The starting design is a 121-residue nanobody modelled against a bacterial transporter, or possibly one domain of it, and it sits on a surface made mostly of β-strands.

Target sequence: MSTSIRNRLPGTIEKIVSDKVVSELVVRTAAGHVTSIITTGSVDRMNLKEGDKVFAIIKATEVSIEKE

Starting nanobody: QWQLVESGGGLVQAGGSLRLSCTASGFIFSTLMMGWYRQTAGNEREWVAFISSSGATIYADSVEGRFTISRDNAKNTVYLQMNSLKPEDTAVYYCAAIEVDYERKELKTYWGQGTPVTVSS

The two are predicted to dock like this:
């Protein structure tokens, strides 16, 4: 297990926009909206639909900090 | 008028590296999904990698671990770093700019002219 700690944000799929290859998903969470890009094949395999309850998974190493 | 200009292609030996660049103009670049496709003669273009406006990435299985897509919004440029190149990576590589239309639920793709990459054994 070489990956670092993951952040799991429960949320609801608000929007799915796809072509035949790639899909963009917008997930509404308590911390705001999170955008994910996945293959359309993955959307189909998981049978994802707008309104589905999901977790947005973010590796800790992918979180950047910016100070105001 | 929009423009997508690829560069960085060429001839490289197997095991080598190349970095492709694509500079976009005529778009609001920070809102685009950007991607790379490739095409060999007689075949359809196949996707290689995408990067969202927020920096999320996805790779085709055949290139994951070897290729890295990145973007520099200040320069309106997307990159494809290609390491550990194989002869089967030989193709014309196309930059794609992708506008996401949430209201129509459509992705609209704009294509560059392509940059050839040849990987010799």
């Amino acid at each position: 297990m070489s990956t670092s700690i993951r952040n799991r944000l429960p949320g609801t799929i608000e929007k799915i926009v796809s072509d035949k290859v790639v899909s963009e998903l917008v997930v509404r969470t308590a911390a705001g909206h999170v955008t994910s890009i996945i293959t359309t094949g993955s959307v189909d395999r998981m049978n994802l639909k707008e309104g589905d309850k999901v977790f947005a998974i973010i590796k800790a190493t992918e979180v950047s900090i910016e100070k105001e | 008028q929009w423009q997508l200009v690829e560069s960085g292609g060429g001839l490289v030996q197997a095991g080598g590296s190349l970095r492709l660049s694509c500079t976009a103009s005529g778009f609001i670049f920070s809102t685009l999904m950007m991607g790379w496709y490739r095409q060999t003669a007689g075949n359809e273009r196949e996707w290689v990698a995408f990067i969202s406006s927020s920096g999320a990435t996805i790779y085709a299985d055949s290139v994951e671990g070897r290729f890295t897509i990145s973007r520099d919004n200040a320069k309106n440029t997307v990159y494809l770093q290609m390491n550990s190149l194989k002869p089967e990576d030989t193709a014309v590589y196309y930059c794609a700019a992708i506008e996401v239309d949430y209201e129509r639920k459509e992705l609209k793709t704009y294509w560059g002219q392509g940059t050839p990459v040849t990987v010799s054994s």

The structures and effects on binding described here all come from computation, not experiment. Residues are numbered sequentially along each chain, not by an antibody scheme.

The nanobody's Met33 (CDR1), Trp47 (framework), and Phe50, Ser52 and Ile58 (CDR2) cover a largely hydrophobic target patch around Val21, Val22 and Ile37. In CDR3, Val100, Tyr102 and Leu107 gather around target Val17. Tyr102 also hydrogen-bonds to target Glu24, and the binder's Lys105 forms a salt bridge with target Glu50. Each design is built on, and compared with, the best so far, called the incumbent.

## Design 1: V100I

V100I in CDR3 is expected to leave affinity about the same. Isoleucine meets target Val17 and Glu24 just as valine does, so its extra carbon finds no new partner, while binder Met33 loses contact with Glu24. The starting design remains the incumbent.

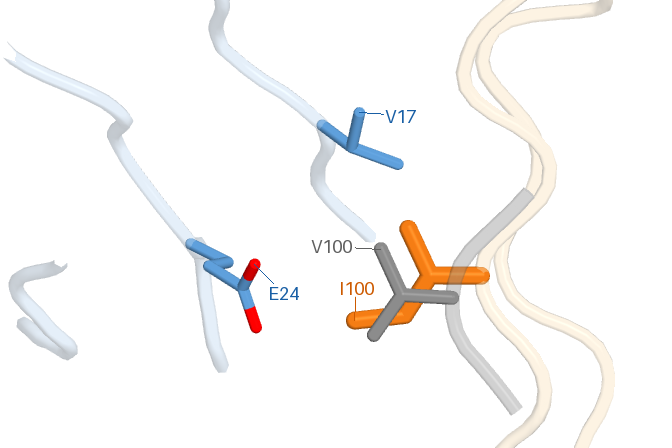
V100I beside target Val17 and Glu24, with the old side chain gray, the new one orange and target residues blue. Throughout, dashed lines are the polar contacts of just the one model drawn; the text counts only contacts that most of the models share.

## Design 2: F50I

With F50I in CDR2, predicted affinity hardly moves. The phenylalanine ring spans target Val21, Val22 and Ile37, whereas isoleucine reaches only Val22. The wider coverage seems dispensable in this background, but the change gains nothing and is not kept.

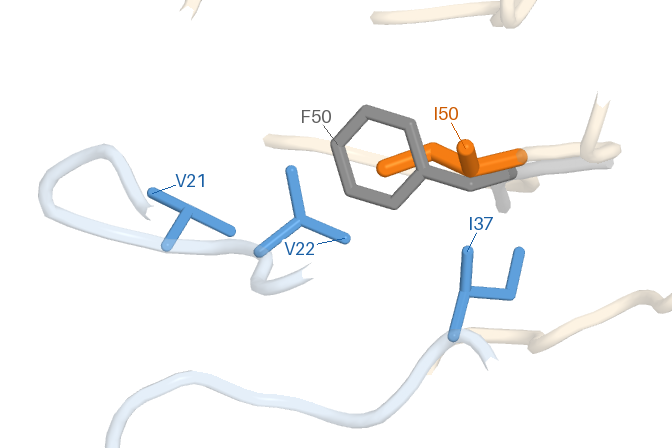
F50I with target Val21, Val22 and Ile37.

## Design 3: V100Y and Y102W

Together, V100Y and Y102W are expected to reduce affinity sharply. In the incumbent, both positions touch target Val17, and Tyr102 also lies against target Lys15 and Val26. The variant has no reliable pose. Two enlarged side chains may crowd this part of CDR3, though neither can be blamed individually.

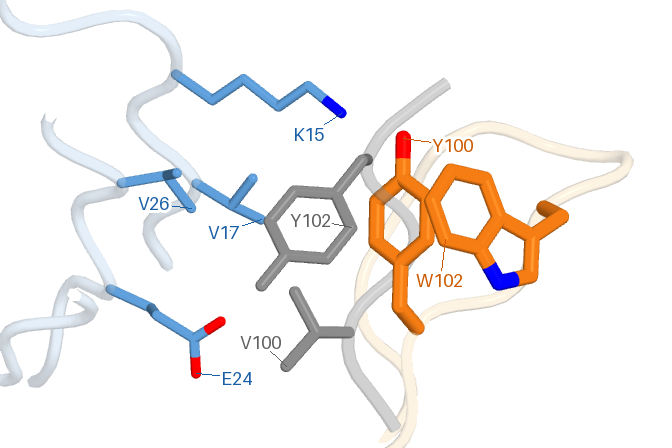
V100Y and Y102W laid onto the incumbent's pose, with target Lys15, Val17, Glu24 and Val26.

## Design 4: S52T and L107I

Pairing S52T with L107I is expected to reduce affinity greatly. Ser52 originally rests on target Ile37, and Leu107 on target Val17, Ser18, Asp19 and Val22. Both replacements branch next to the backbone, which could hinder close packing, but the variant cannot be placed with enough certainty to check.

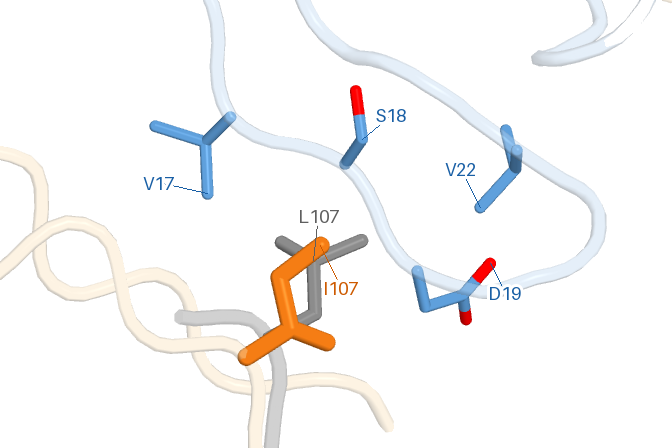
L107I with target Val17, Ser18, Asp19 and Val22.

## Design 5: Y102A

Y102A alone is expected to reduce affinity by a wide margin. Alanine has neither the ring that covers target Lys15, Val17 and Val26 nor the hydroxyl that bonds to Glu24. No convincing complex emerges, suggesting that this tyrosine anchors CDR3.

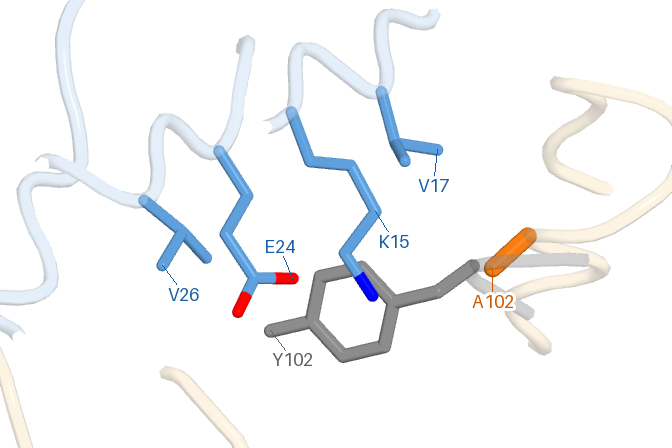
Y102A with target Lys15, Val17, Glu24 and Val26.

## Design 6: L107H

For L107H, a large reduction in affinity is expected. Leucine lies against target Val17 and Val22, and a rigid, polar imidazole probably suits those aliphatic neighbours poorly. The variant's binding mode is uncertain, and the starting design still stands.

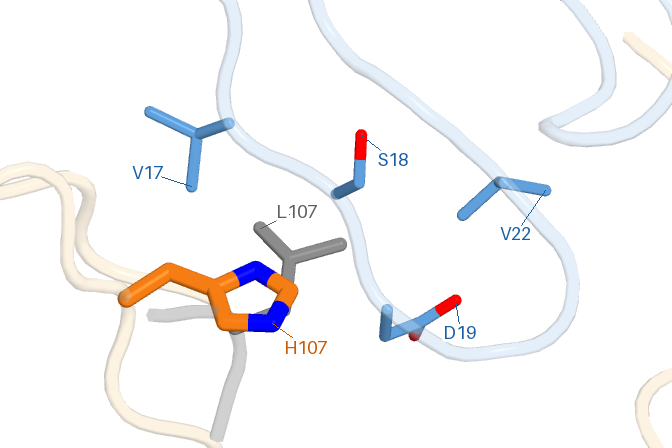
L107H with target Val17, Ser18, Asp19 and Val22.

## Design 7: L107M

L107M is expected to enhance affinity greatly and becomes the incumbent. Methionine keeps the contacts with target Val17, Ser18, Asp19 and Val22 and extends to Ser23, although binder Phe50 loses target Ile37. A longer, unbranched hydrophobic chain plausibly follows this surface more closely than leucine can.

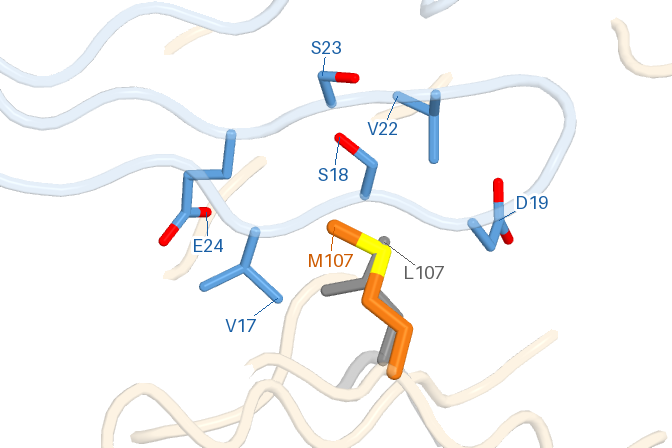
L107M with target Val17, Ser18, Asp19, Val22, Ser23 and Glu24.

## Design 8: Y102F and M107L

Combining Y102F with the reversal M107L is expected to reduce affinity. Phenylalanine preserves the ring's packing but cannot hydrogen-bond to target Glu24, and leucine gives up target Val22 and Ser23. Leucine is already the less favored residue at 107, so this design does not establish what the hydroxyl is worth.

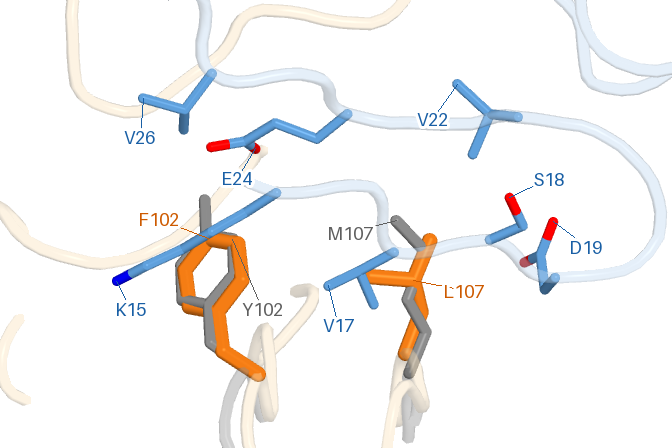
Y102F and M107L with target Lys15, Val17, Ser18, Asp19, Val22, Glu24 and Val26.

## Design 9: V100T and M107R

V100T plus M107R is expected to reduce affinity severely. Threonine still touches target Val17. Arginine forms salt bridges with target Asp19 and Glu24 and a hydrogen bond to the Val22 backbone, but retains only Val17 among methionine's packing partners. Binder Phe50 also loses target Val21. The new polar bonds may not repay the lost packing and the cost of shedding water, though threonine could share the blame.

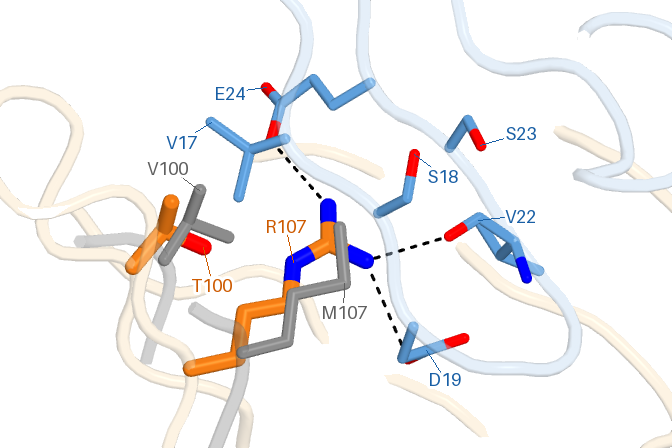
V100T and M107R with target Val17, Ser18, Asp19, Val22, Ser23 and Glu24.

## Design 10: M33L

M33L in CDR1 makes no clear difference to expected affinity. Leucine holds on to target Val22 and Ile37 and lets go of Glu24, which suggests that the hydrophobic contacts suffice here. The incumbent keeps Met33.

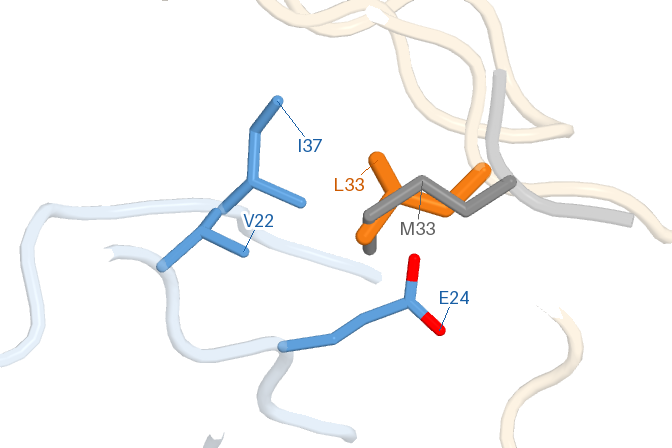
M33L with target Val22, Glu24 and Ile37.

## Design 11: I51M and S54V

The CDR2 changes I51M and S54V are expected to enhance affinity, and both carry forward. Position 51 only grazes target Ile37 before and after. At 54, serine's marginal contact with target Thr35 becomes real packing with valine. That makes valine the likelier contributor, but neither change is tested alone.

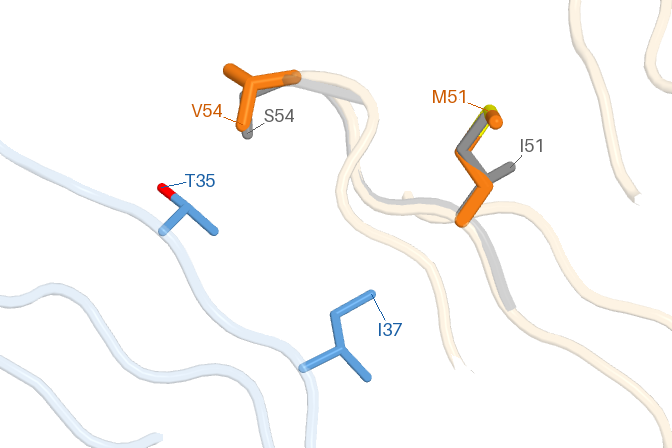
I51M and S54V with target Thr35 and Ile37.

## Design 12: E106L

After E106L, affinity is expected to stay much as it is. Glutamate and leucine both merely brush target Val17, so this CDR3 position seems too peripheral for added hydrophobicity to help. The change is dropped.

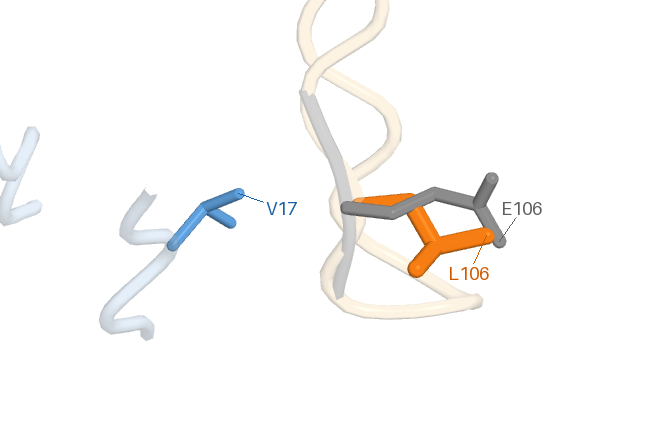
E106L with target Val17.

## Design 13: I58L

I58L in CDR2 is expected to enhance affinity and joins the incumbent. Both isomers lie against target Ile37, Ile38 and Thr39, so the contacts do not explain the gain. Moving the branch away from the backbone may give a more comfortable fit.

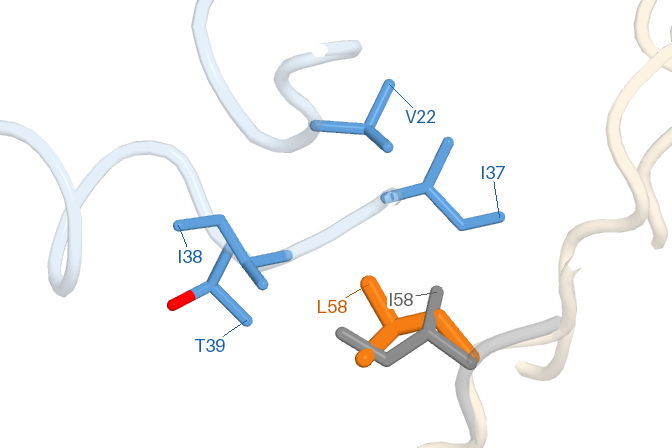
I58L with target Val22, Ile37, Ile38 and Thr39.

## Design 14: K105R and M107R

With K105R and M107R, a steep reduction in affinity is expected. The incumbent's Lys105 pairs with target Glu50, and its Met107 covers the patch around target Val17 and Val22. The variant gives no trustworthy pose. Arginine could in principle preserve the salt bridge, so suspicion falls on position 107, without proof.

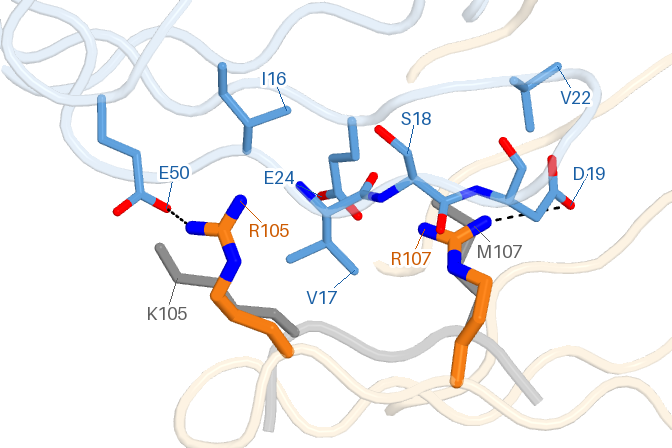
K105R and M107R with target Ile16, Val17, Ser18, Asp19, Val22, Glu24 and Glu50.

## Design 15: F50I

Repeated on the current incumbent, F50I is expected to reduce affinity. Packing against target Val21 and Val22 gives way to glancing contact with Val22 and Ile37. Binder Ala56 gains target Thr35, but binder Met33 and Met107 lose target Val22, and binder Tyr102 loses target Val26. The same change is neutral in design 2, so the ring's value apparently depends on the surrounding interface.

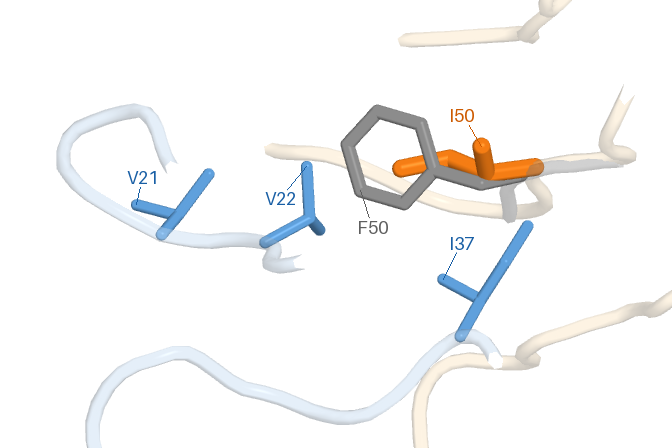
F50I with target Val21, Val22 and Ile37.

## Design 16: F50L and M51D

F50L with M51D is expected to reduce affinity drastically. Leucine keeps target Val22 but not Val21, and aspartate makes no lasting target contact. Binder Met107 picks up target Glu24, while binder Met33 loses target Val22 and Glu24, and binder Leu58 loses target Thr39. Removing the ring, adding a charge at a normally inward-facing position, or both may unsettle CDR2.

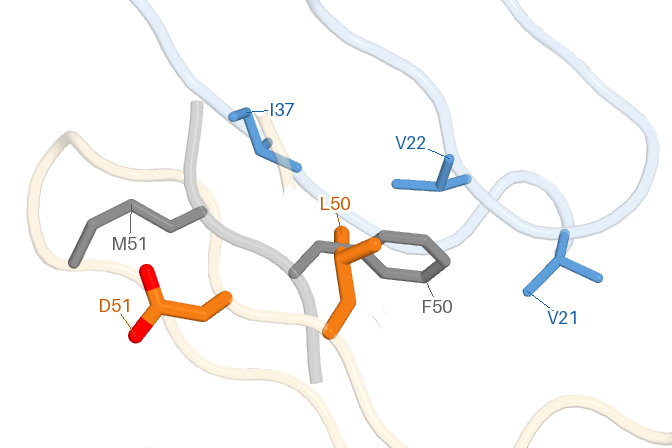
F50L and M51D with target Val21, Val22 and Ile37.

## Design 17: S52Y and M107T

S52Y and M107T together are expected to reduce affinity heavily. Ser52 sits at the fringe of target Glu24, Thr35 and Ile37, where tyrosine may not fit, and threonine is probably too short to replace methionine's reach to target Ser23. Without a dependable pose, both explanations remain guesses.

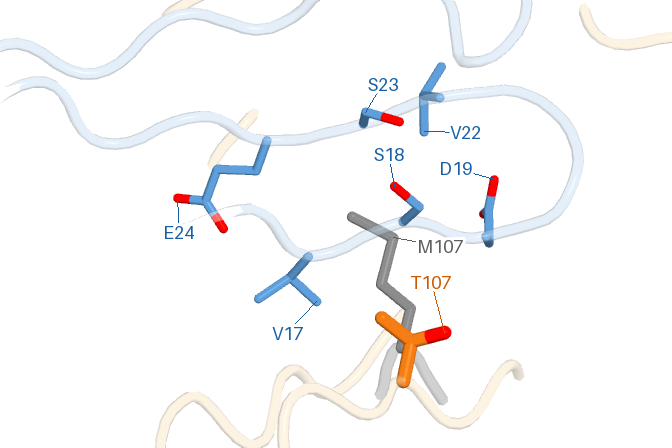
M107T with target Val17, Ser18, Asp19, Val22, Ser23 and Glu24.

## Design 18: L58G

L58G is expected to reduce affinity greatly. Glycine removes the side chain covering target Ile37, Ile38 and Thr39, and no well-defined complex results. Lost packing is the likely cause, perhaps compounded by a looser backbone.

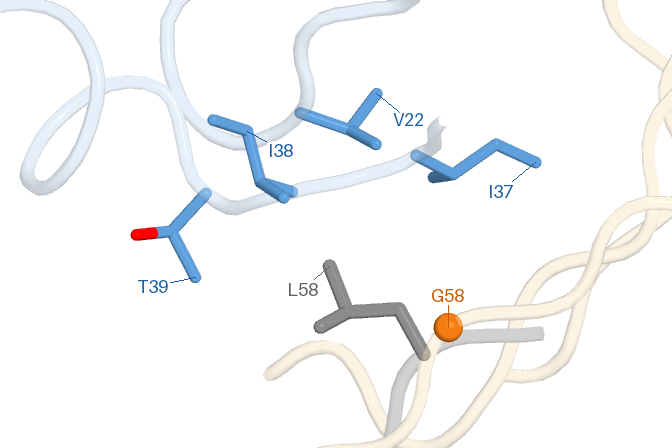
L58G with target Val22, Ile37, Ile38 and Thr39.

## What this target wants

The best overall is design 13, which carries I51M, S54V, I58L and L107M. Its interface is modelled with confidence, and its predicted affinity is far above that of the start.

Its sequence: QWQLVESGGGLVQAGGSLRLSCTASGFIFSTLMMGWYRQTAGNEREWVAFMSSVGATLYADSVEGRFTISRDNAKNTVYLQMNSLKPEDTAVYYCAAIEVDYERKEMKTYWGQGTPVTVSS

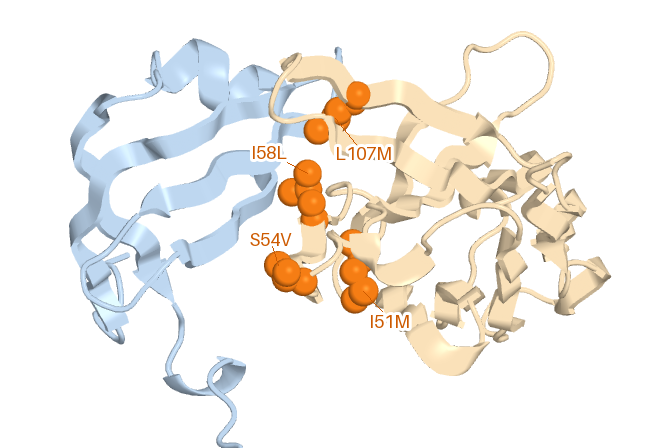
The whole final complex, with the target pale blue, the binder pale orange and side chains that differ from the start as orange spheres.

The predictions favor well-fitted hydrophobic side chains over target Val17, Val22 and Ile37, with the clearest evidence at binder positions 107, 102 and 58. Flexible methionine does best at 107. Position 102 favors an aromatic ring, with tyrosine also bonding to target Glu24. At 58, leucine outperforms isoleucine.

Around these, the favored binder keeps Trp47 and Phe50 against target Val21, Val54 (introduced with Met51) against target Thr35, and Lys105 paired with target Glu50. Binder positions 33 and 100 tolerate similar hydrophobic residues, and leucine at 106 offers nothing.

The predictions argue against stripping the side chain from 58 or 102, putting histidine at 107, or shrinking Phe50 in the final background. With less certainty, because the changes come in pairs, they also disfavor arginine or β-branched residues at 107, larger aromatics at 100 and 102, tyrosine at 52 and aspartate at 51.